The target is cysteine proteinase inhibitor 6 from Phtheirospermum japonicum.

Target sequence: MYSFQAAASSAAVPGDFQPIKNLTDPSVVKIAKFAVAAHNKQPKATKLELDRIIGGRVRVADGFTYRLTISTTGKSSITKKIEIYSASVFQKLGGKVLKLISFQKNFKN

Starting nanobody, numbered sequentially along the chain: QVQLVESGGGLVQAGGSLRLSCAASGFTGSPFQMAWYRQAPGKEREWVAAILGDVGITKYADSVKGRFTISRDNAKNTVYLQMNSLKPEDTAVYYCYVFSGGDYWGQGTQVTVSA

Here is the predicted structure of the unmutated complex.
């Protein structure tokens, strides 16, 4: 079924992820903003603001999983310190939409 | 103004084929995600197939795997659903869906599959 498109890819990593070409697309921005907002709701979370989307990849499984590389600033930062995070967001097919899967500081950037 | 116009529905015998089209207009640039849903009488609207236009990744509901193919023409901002080996249980109103900064729905096109 869609397996002839996904069977070659659904078991394979990292071959399952495809790069997002348009990082300024309003939909991609919406997903990035959701990730930051969901992070901020977690207990003991440092409150962040989205600065920009540096890169992104997406794969299909039971829905769409987005892996975004974003830059952020702290909400109360006097010096506007920029930090880089990797965020994974799941978008469920058929309506109710977004779940934050992970939000991790990028230590190599 | 954003508009989604479906076409290609109709009456077909079981085992036959139909090709649905959905022309998307009024969007700035190409829509990020396009999909098809369907709603049979007395049932909830269910997802059928989706395509991320930017990337070209596709996904299908189990009930249509191997029989339906979603595709899009980015130059025309049009998404297609090729439906092969149709069954009476595929009878439904088929709706075009676009995710592009928001959620957009077409008015639907009837597909009726007779024995």
């Amino acid at each position: 079924m869609y397996s002839f498109q996904a069977a070659a890819s659904s078991a394979a990593v990292p071959g399952d992820f495809q790069p997002i070409k348009n990082l300024t697309d309003p939909s991609v921005v919406k997903i990035a903003k959701f990730a930051v907002a969901a992070h901020n709701k977690q207990p003991k979370a440092t409150k962040l603001e989205l600065d920009r989307i540096i890169g992104g990849r997406v794969r299909v499984a039971d829905g769409f999983t987005y892996r975004l590389t974003i830059s952020t600033t702290g909400k109360s930062s006097i010096t506007k310190k920029i930090e880089i995070y990797s965020a994974s967001v799941f978008q469920k097919l058929g309506g109710k939409v977004l779940k934050l899967i992970s939000f991790q500081k990028n230590f190599k950037n | 103004q954003v508009q989604l116009v479906e076409s290609g529905g109709g009456l077909v015998q079981a085992g036959g084929s139909l090709r649905l089209s959905c022309a998307a207009s009024g969007f700035t640039g190409s829509p990020f995600q396009m999909a098809w849903y369907r709603q049979a009488p007395g049932k909830e609207r269910e997802w059928v197939a989706a395509i991320l236009g930017d990337v070209g990744i596709t996904k299908y509901a189990d009930s249509v795997k191997g029989r339906f193919t979603i595709s899009r023409d980015n130059a025309k901002n049009t998404v297609y659903l090729q439906m092969n080996s149709l069954k009476p249980e595929d009878t439904a109103v088929y709706y075009c869906y676009v995710f592009s900064g928001g959620d957009y729905w077409g008015q639907g096109t009837q597909v009726t599959v007779s024995a």

All structures and binding effects described here were computed, not measured.

## Mutant 1: F99S

The CDR3 edit F99S was expected to hurt binding. The binder's Phe99 had rested against the target's helical Ser27 and Lys30 and strand residue Gln91. Serine probably left that space unfilled, although the mutant could not be placed reliably.

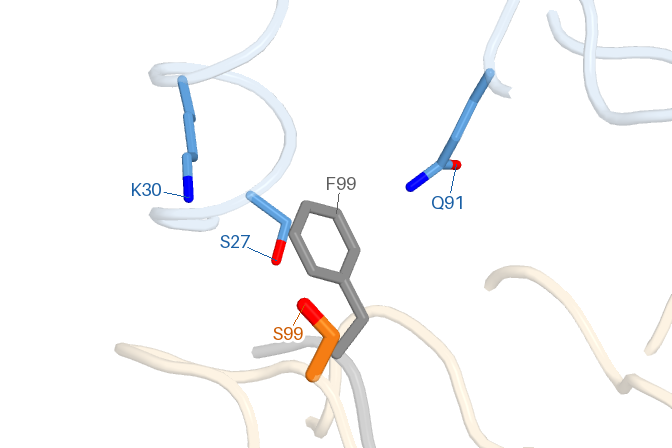
F99S overlaid on the earlier pose near target Ser27, Lys30 and Gln91, with the old side chain gray, the new one orange and target residues blue. Dashes in these pictures mark polar contacts in a single prediction; some don't hold up in repeat predictions, and the text doesn't count them.

## Mutant 2: D54P

With D54P in CDR2, the nanobody was predicted to bind more weakly. Its Asp54 had hydrogen-bonded to the target's loop backbone at Lys21 and Asn22. Proline's side chain cannot do that, a plausible cause, though no dependable pose emerged.

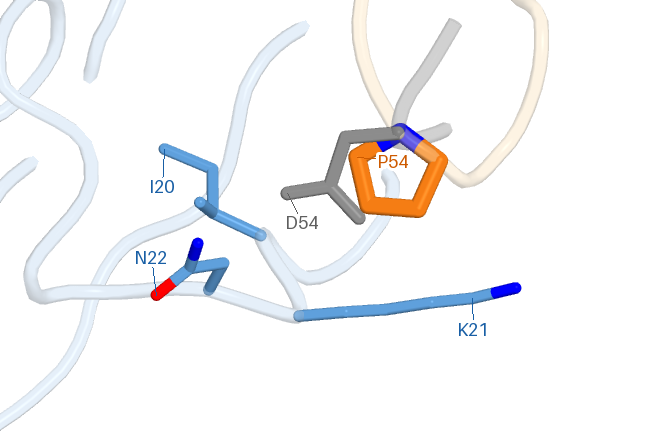
D54P overlaid on the earlier pose near target Ile20, Lys21 and Asn22.

## Mutant 3: F99L

F99L was expected to give a weaker binder. Its placement was uncertain, but leucine keeps phenylalanine's hydrophobicity, suggesting that the ring's size or flatness mattered against the target's Ser27, Lys30 and Gln91.

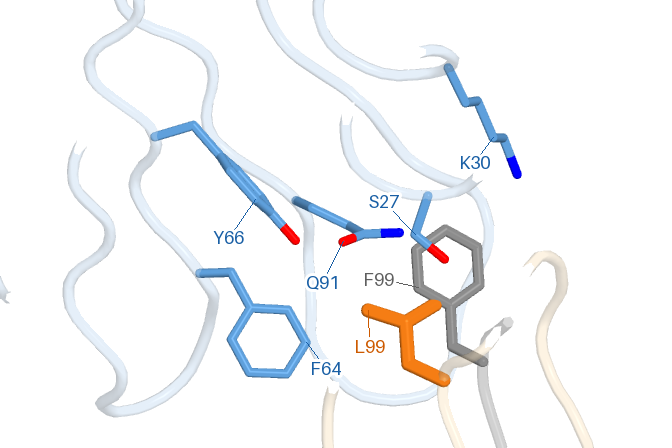
F99L with target Ser27, Lys30, Phe64, Tyr66 and Gln91.

## Mutant 4: L52F

In CDR2, L52F was expected to hurt. The binder's Leu52 had sat on the target's hydrophobic strand residues Val58 and Phe64. A rigid ring may have fitted there less well, but the resulting pose was too uncertain to tell.

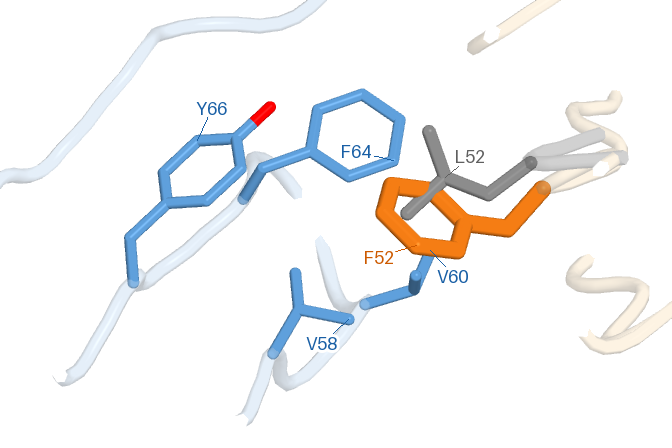
L52F with target Val58, Val60, Phe64 and Tyr66.

## Mutant 5: L52Y

The L52Y mutant was predicted to bind more weakly, again without a trustworthy pose. Both aromatic replacements had now fared poorly, so the patch at the target's Val58 and Phe64 appeared to prefer leucine's smaller, branched shape.

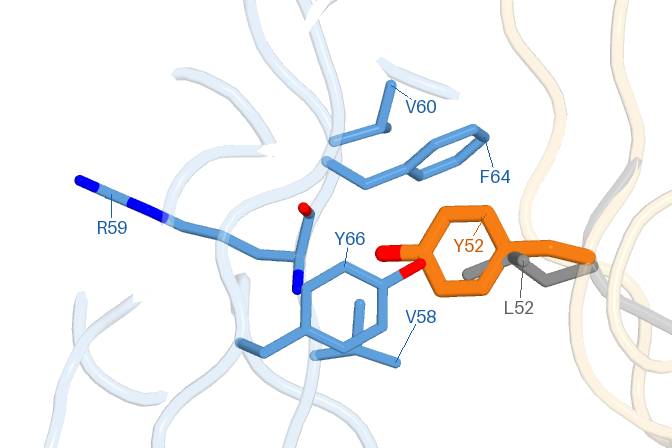
L52Y overlaid on the earlier pose near target Val58, Val60, Phe64 and Tyr66.

## Mutant 6: S30F

S30F, in CDR1, was expected to make a weaker binder. The nanobody's Ser30 had only grazed the target's Asp25, and the mutant had no clear placement, so the contacts left this result unexplained.

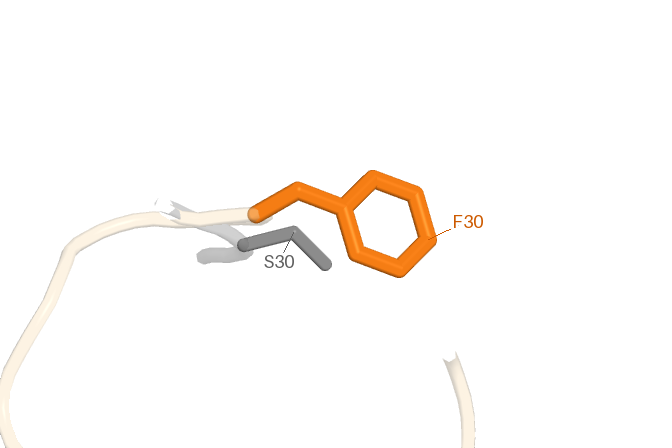
S30F overlaid on the earlier pose, with no target residue close enough to draw.

## Mutant 7: K59V

The CDR2 edit K59V was expected to hurt. The binder's Lys59 had lain against the target's Val60 and hydrogen-bonded to the Ala61 backbone. Valine is short and nonpolar and perhaps could not reach, though its pose remained unresolved.

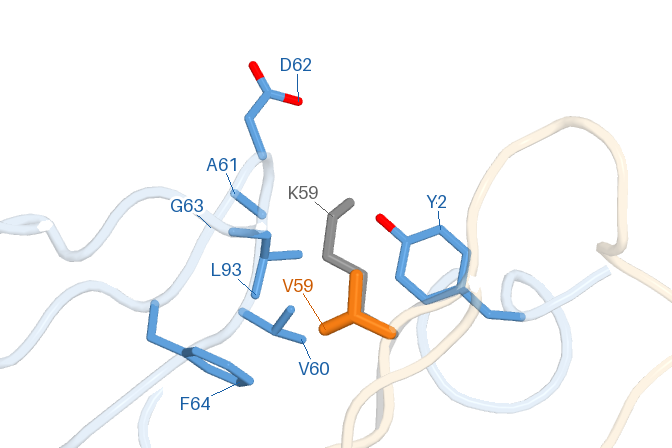
K59V overlaid on the earlier pose near target Val60, Ala61 and Asp62.

## Mutant 8: D103W

D103W in CDR3 was expected to help. The binder's Asp103 had made no lasting contact, whereas Trp103 packed against the target's Lys30, Lys96 and Leu98 and hydrogen-bonded to the Gly95 backbone. An indole suits such a site, offering a broad face to leucine and the carbon chains of lysines, plus an NH donor.

Elsewhere, the binder's Tyr37 gained contact with target Leu93, its Phe99 with Ile31, and its Gly101 backbone with Lys30. This became the best design so far.

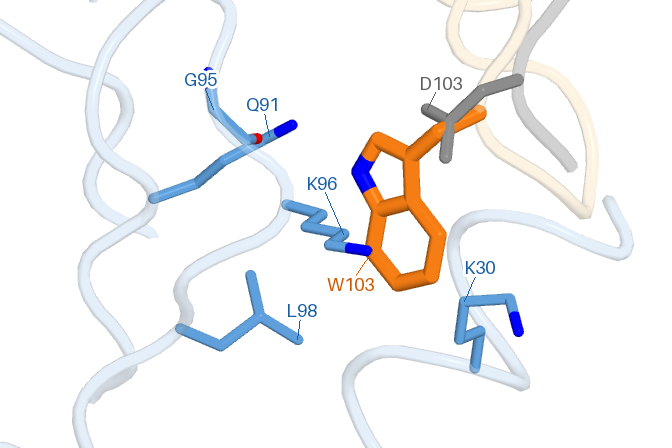
D103W with target Lys30, Gln91, Gly95, Lys96 and Leu98.

## Mutant 9: F32I

Adding F32I in CDR1 was expected to hurt badly. The binder's Phe32 had nestled among the target's Asp25, Ser27, Val28 and Tyr66, where helix meets strand. No reliable pose was found, but isoleucine probably could not cover the same surface.

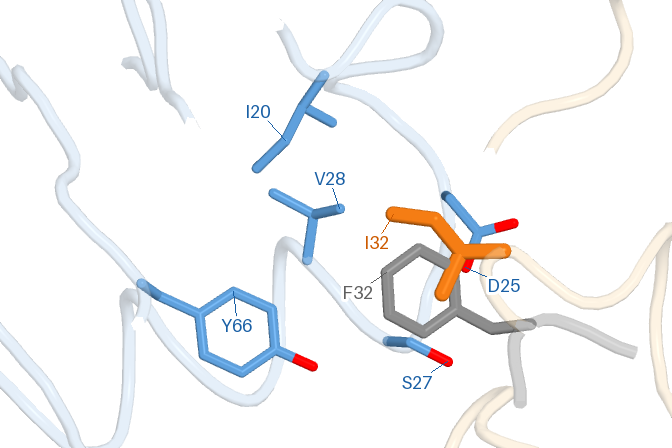
F32I with target Ile20, Asp25, Ser27, Val28 and Tyr66.

## Mutant 10: G53V

With G53V, the design was predicted to bind more tightly, and the edit was kept. Neither residue at this CDR2 position touched the target consistently, so contacts did not explain the gain. Valine may have stiffened the loop.

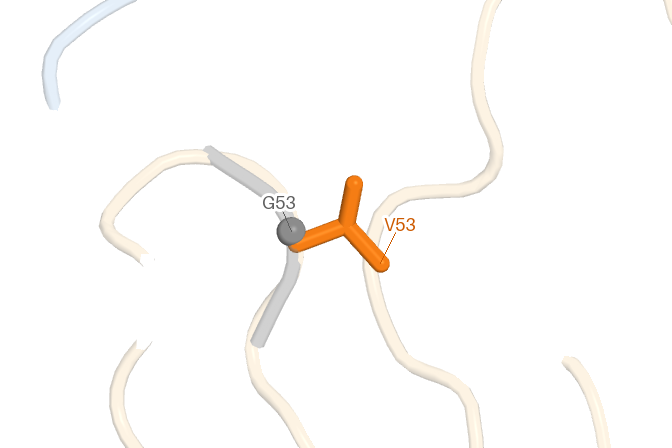
G53V with the old binder overlaid on the new pose and no target residue close enough to draw.

## Mutant 11: F99W+G102D

The CDR3 pair F99W+G102D was expected to give a much weaker binder. Its Trp99 reached the target's Tyr66 but lost Lys30, which formed a salt bridge with the binder's new Asp102. The binder's Gln33 also lost a hydrogen bond to target Tyr66. The larger ring may have crowded its neighbor, but neither edit was tested alone.

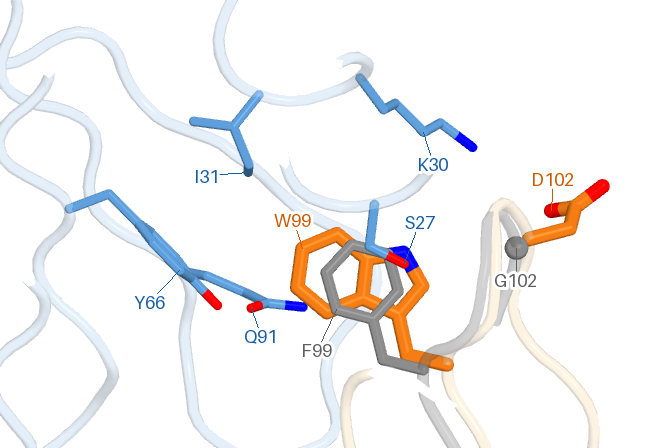
F99W+G102D with target Ser27, Lys30, Ile31, Tyr66 and Gln91.

## Mutant 12: G56N+I57W

G56N+I57W, both in CDR2, was predicted to bind more weakly. Binder position 56 still had no steady partner. Its Ile57 had brushed the target's Gln18 and Val60, while Trp57 settled against Val60. That added packing did not explain the decline, which could have come from either edit.

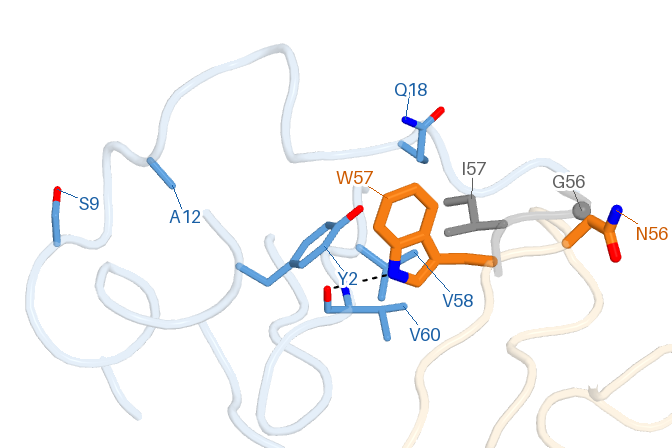
G56N+I57W with nearby target residues including Gln18, Val58 and Val60.

## Mutant 13: Q33I

With Q33I in CDR1, the nanobody was expected to be a much stronger binder. Its Gln33 had packed on the target's Phe64 and hydrogen-bonded to Tyr66 and Gln91; Ile33 kept only the Phe64 contact. A hydrophobic side chain probably suited that ring well enough to outweigh the lost bonds.

The pose also shifted: the binder's Phe32 gained target Ile20 and lost Tyr66, its Trp103 gained Gly94, and its Trp47 left Leu93. The edit was carried forward.

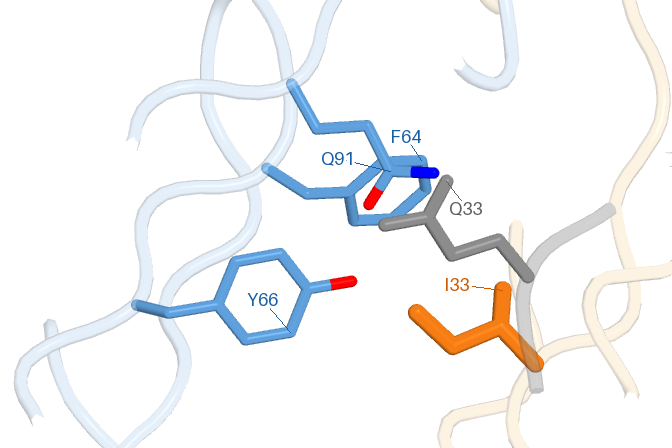
Q33I with target Phe64, Tyr66 and Gln91.

## Mutant 14: K59Y+G102N

Together, K59Y+G102N were expected to help. The binder's Tyr59 lay on the target's Val60 as lysine had, with a reach that valine lacked. Its Asn102 hydrogen-bonded to target Lys30, which glycine had scarcely met. The binder's Phe32 also regained target Tyr66, while its Trp47 and Leu52 left Val60. Credit could not be divided, and both edits joined the best design so far.

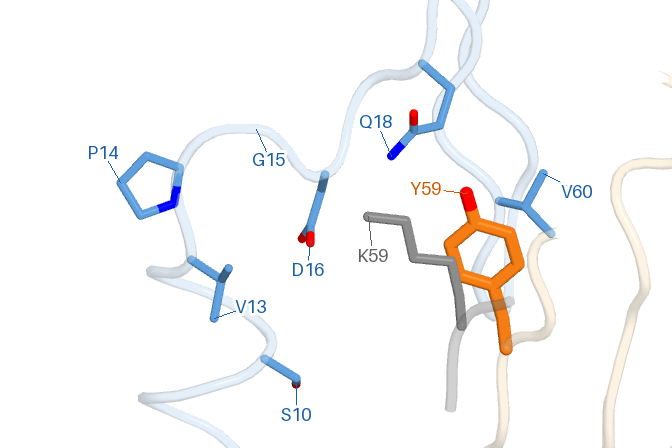
K59Y with nearby target residues including Asp16, Gln18 and Val60.

## Mutant 15: S30R

S30R was expected to leave binding about unchanged and was not kept. The binder's Arg30 found no stable partner, even though its Ser30 had been near the target's acidic Asp25. Meanwhile, the binder's Asp54 lost its hydrogen bond to target Lys21 and approached the like-charged Asp25.

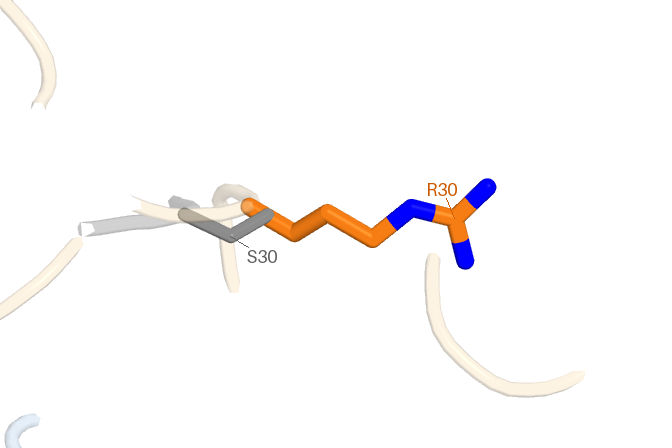
S30R, with no target residue close enough to draw.

## Mutant 16: G101F

The CDR3 mutant G101F was predicted to bind far more weakly. The binder's Phe101 kept the backbone hydrogen bond to target Ser27, added one to Lys30, and packed on Pro26 and Lys30. However, the binder's Phe99 lost Lys30 and its Tyr97 lost a hydrogen bond to the target's Gly94 backbone. Bulk against the helix may have displaced better interactions.

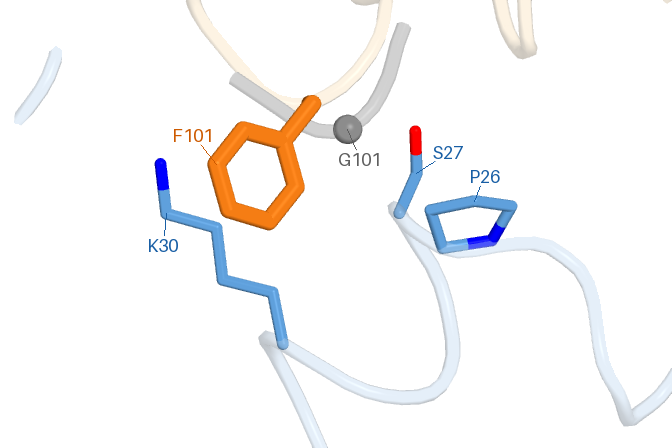
G101F with target Pro26, Ser27 and Lys30.

## Mutant 17: A50P+V55T

A50P+V55T in CDR2 was expected to hurt substantially. The binder's Pro50 met the target's Phe64 and Leu93, but its Thr55 only skimmed Lys21, where valine had packed. The pose moved, taking the binder's Leu52 off target Gln18 and its Trp103 off Gly94, and breaking its Tyr97 bond to Gly94. Proline's backbone constraint or threonine's polarity could have been responsible.

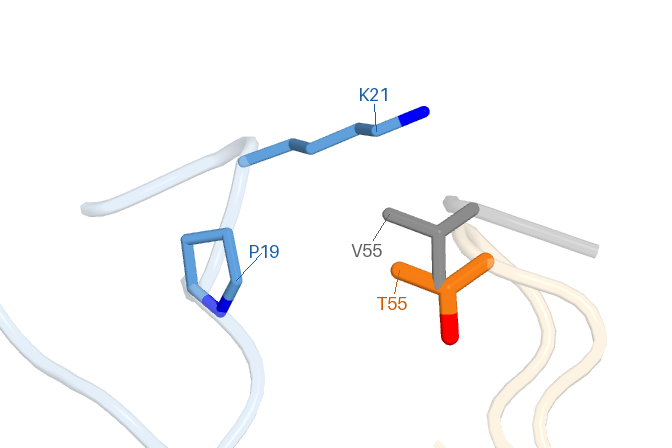
V55T with target Pro19 and Lys21.

## Mutant 18: S30A+F99H

S30A+F99H was expected to be a far weaker binder. Its Ala30 stayed marginal to the target's Asp25. Its His99 hydrogen-bonded to target Ser27 and Tyr66 but gave up packing on Lys30 and Ile31, and its Tyr97 lost the bond to Gly94. Losing phenylalanine seemed the likelier cause, given earlier mutants, though neither edit was isolated.

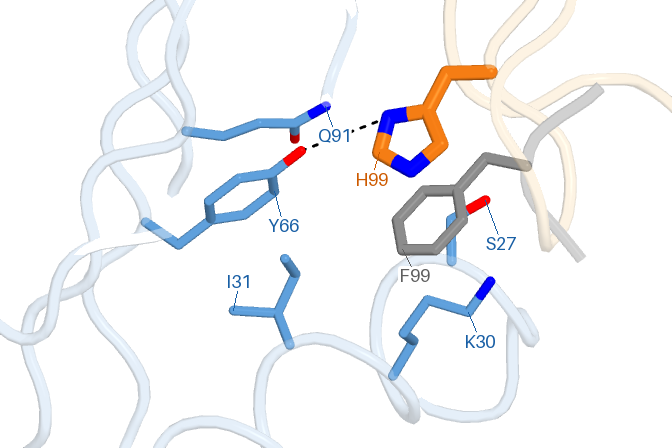
F99H with target Ser27, Lys30, Ile31, Tyr66 and Gln91.

## What the predictions favored

The best design overall, mutant 14, carried Q33I+G53V+K59Y+G102N+D103W. It had a confidently modelled interface and was predicted to bind far more tightly than the starting nanobody.

Final sequence: QVQLVESGGGLVQAGGSLRLSCAASGFTGSPFIMAWYRQAPGKEREWVAAILVDVGITYYADSVKGRFTISRDNAKNTVYLQMNSLKPEDTAVYYCYVFSGNWYWGQGTQVTVSA

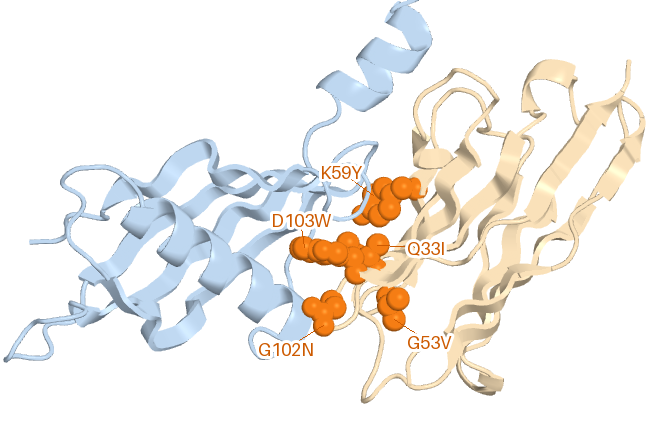
The final complex, with the target pale blue, the binder pale orange and side chains that differ from the start as orange spheres.

The predictions favored aromatic binder residues along the target's helix: Phe32 by Ser27 and Val28, Phe99 on Ser27, Lys30 and Ile31, and Trp103 spanning Lys30, Gly95 and Leu98. On the target's strands, they favored aliphatic side chains, with Ile33 on Phe64 and Leu52 on Val58.

Binder Asp54, Tyr97 and Gly101 supplied hydrogen bonds to target Lys21, Gly94 and Ser27, respectively. Valine was preferred to glycine at binder position 53, while Tyr59 on target Val60 and Asn102 on target Lys30 were supported only as a pair.

In the binder, the predictions argued against replacing Phe32 or Phe99, placing rings at positions 30, 52 or 101, and using proline at 54 or valine at 59. New contacts alone were a poor guide, since several mutants gained them yet were predicted to bind more weakly.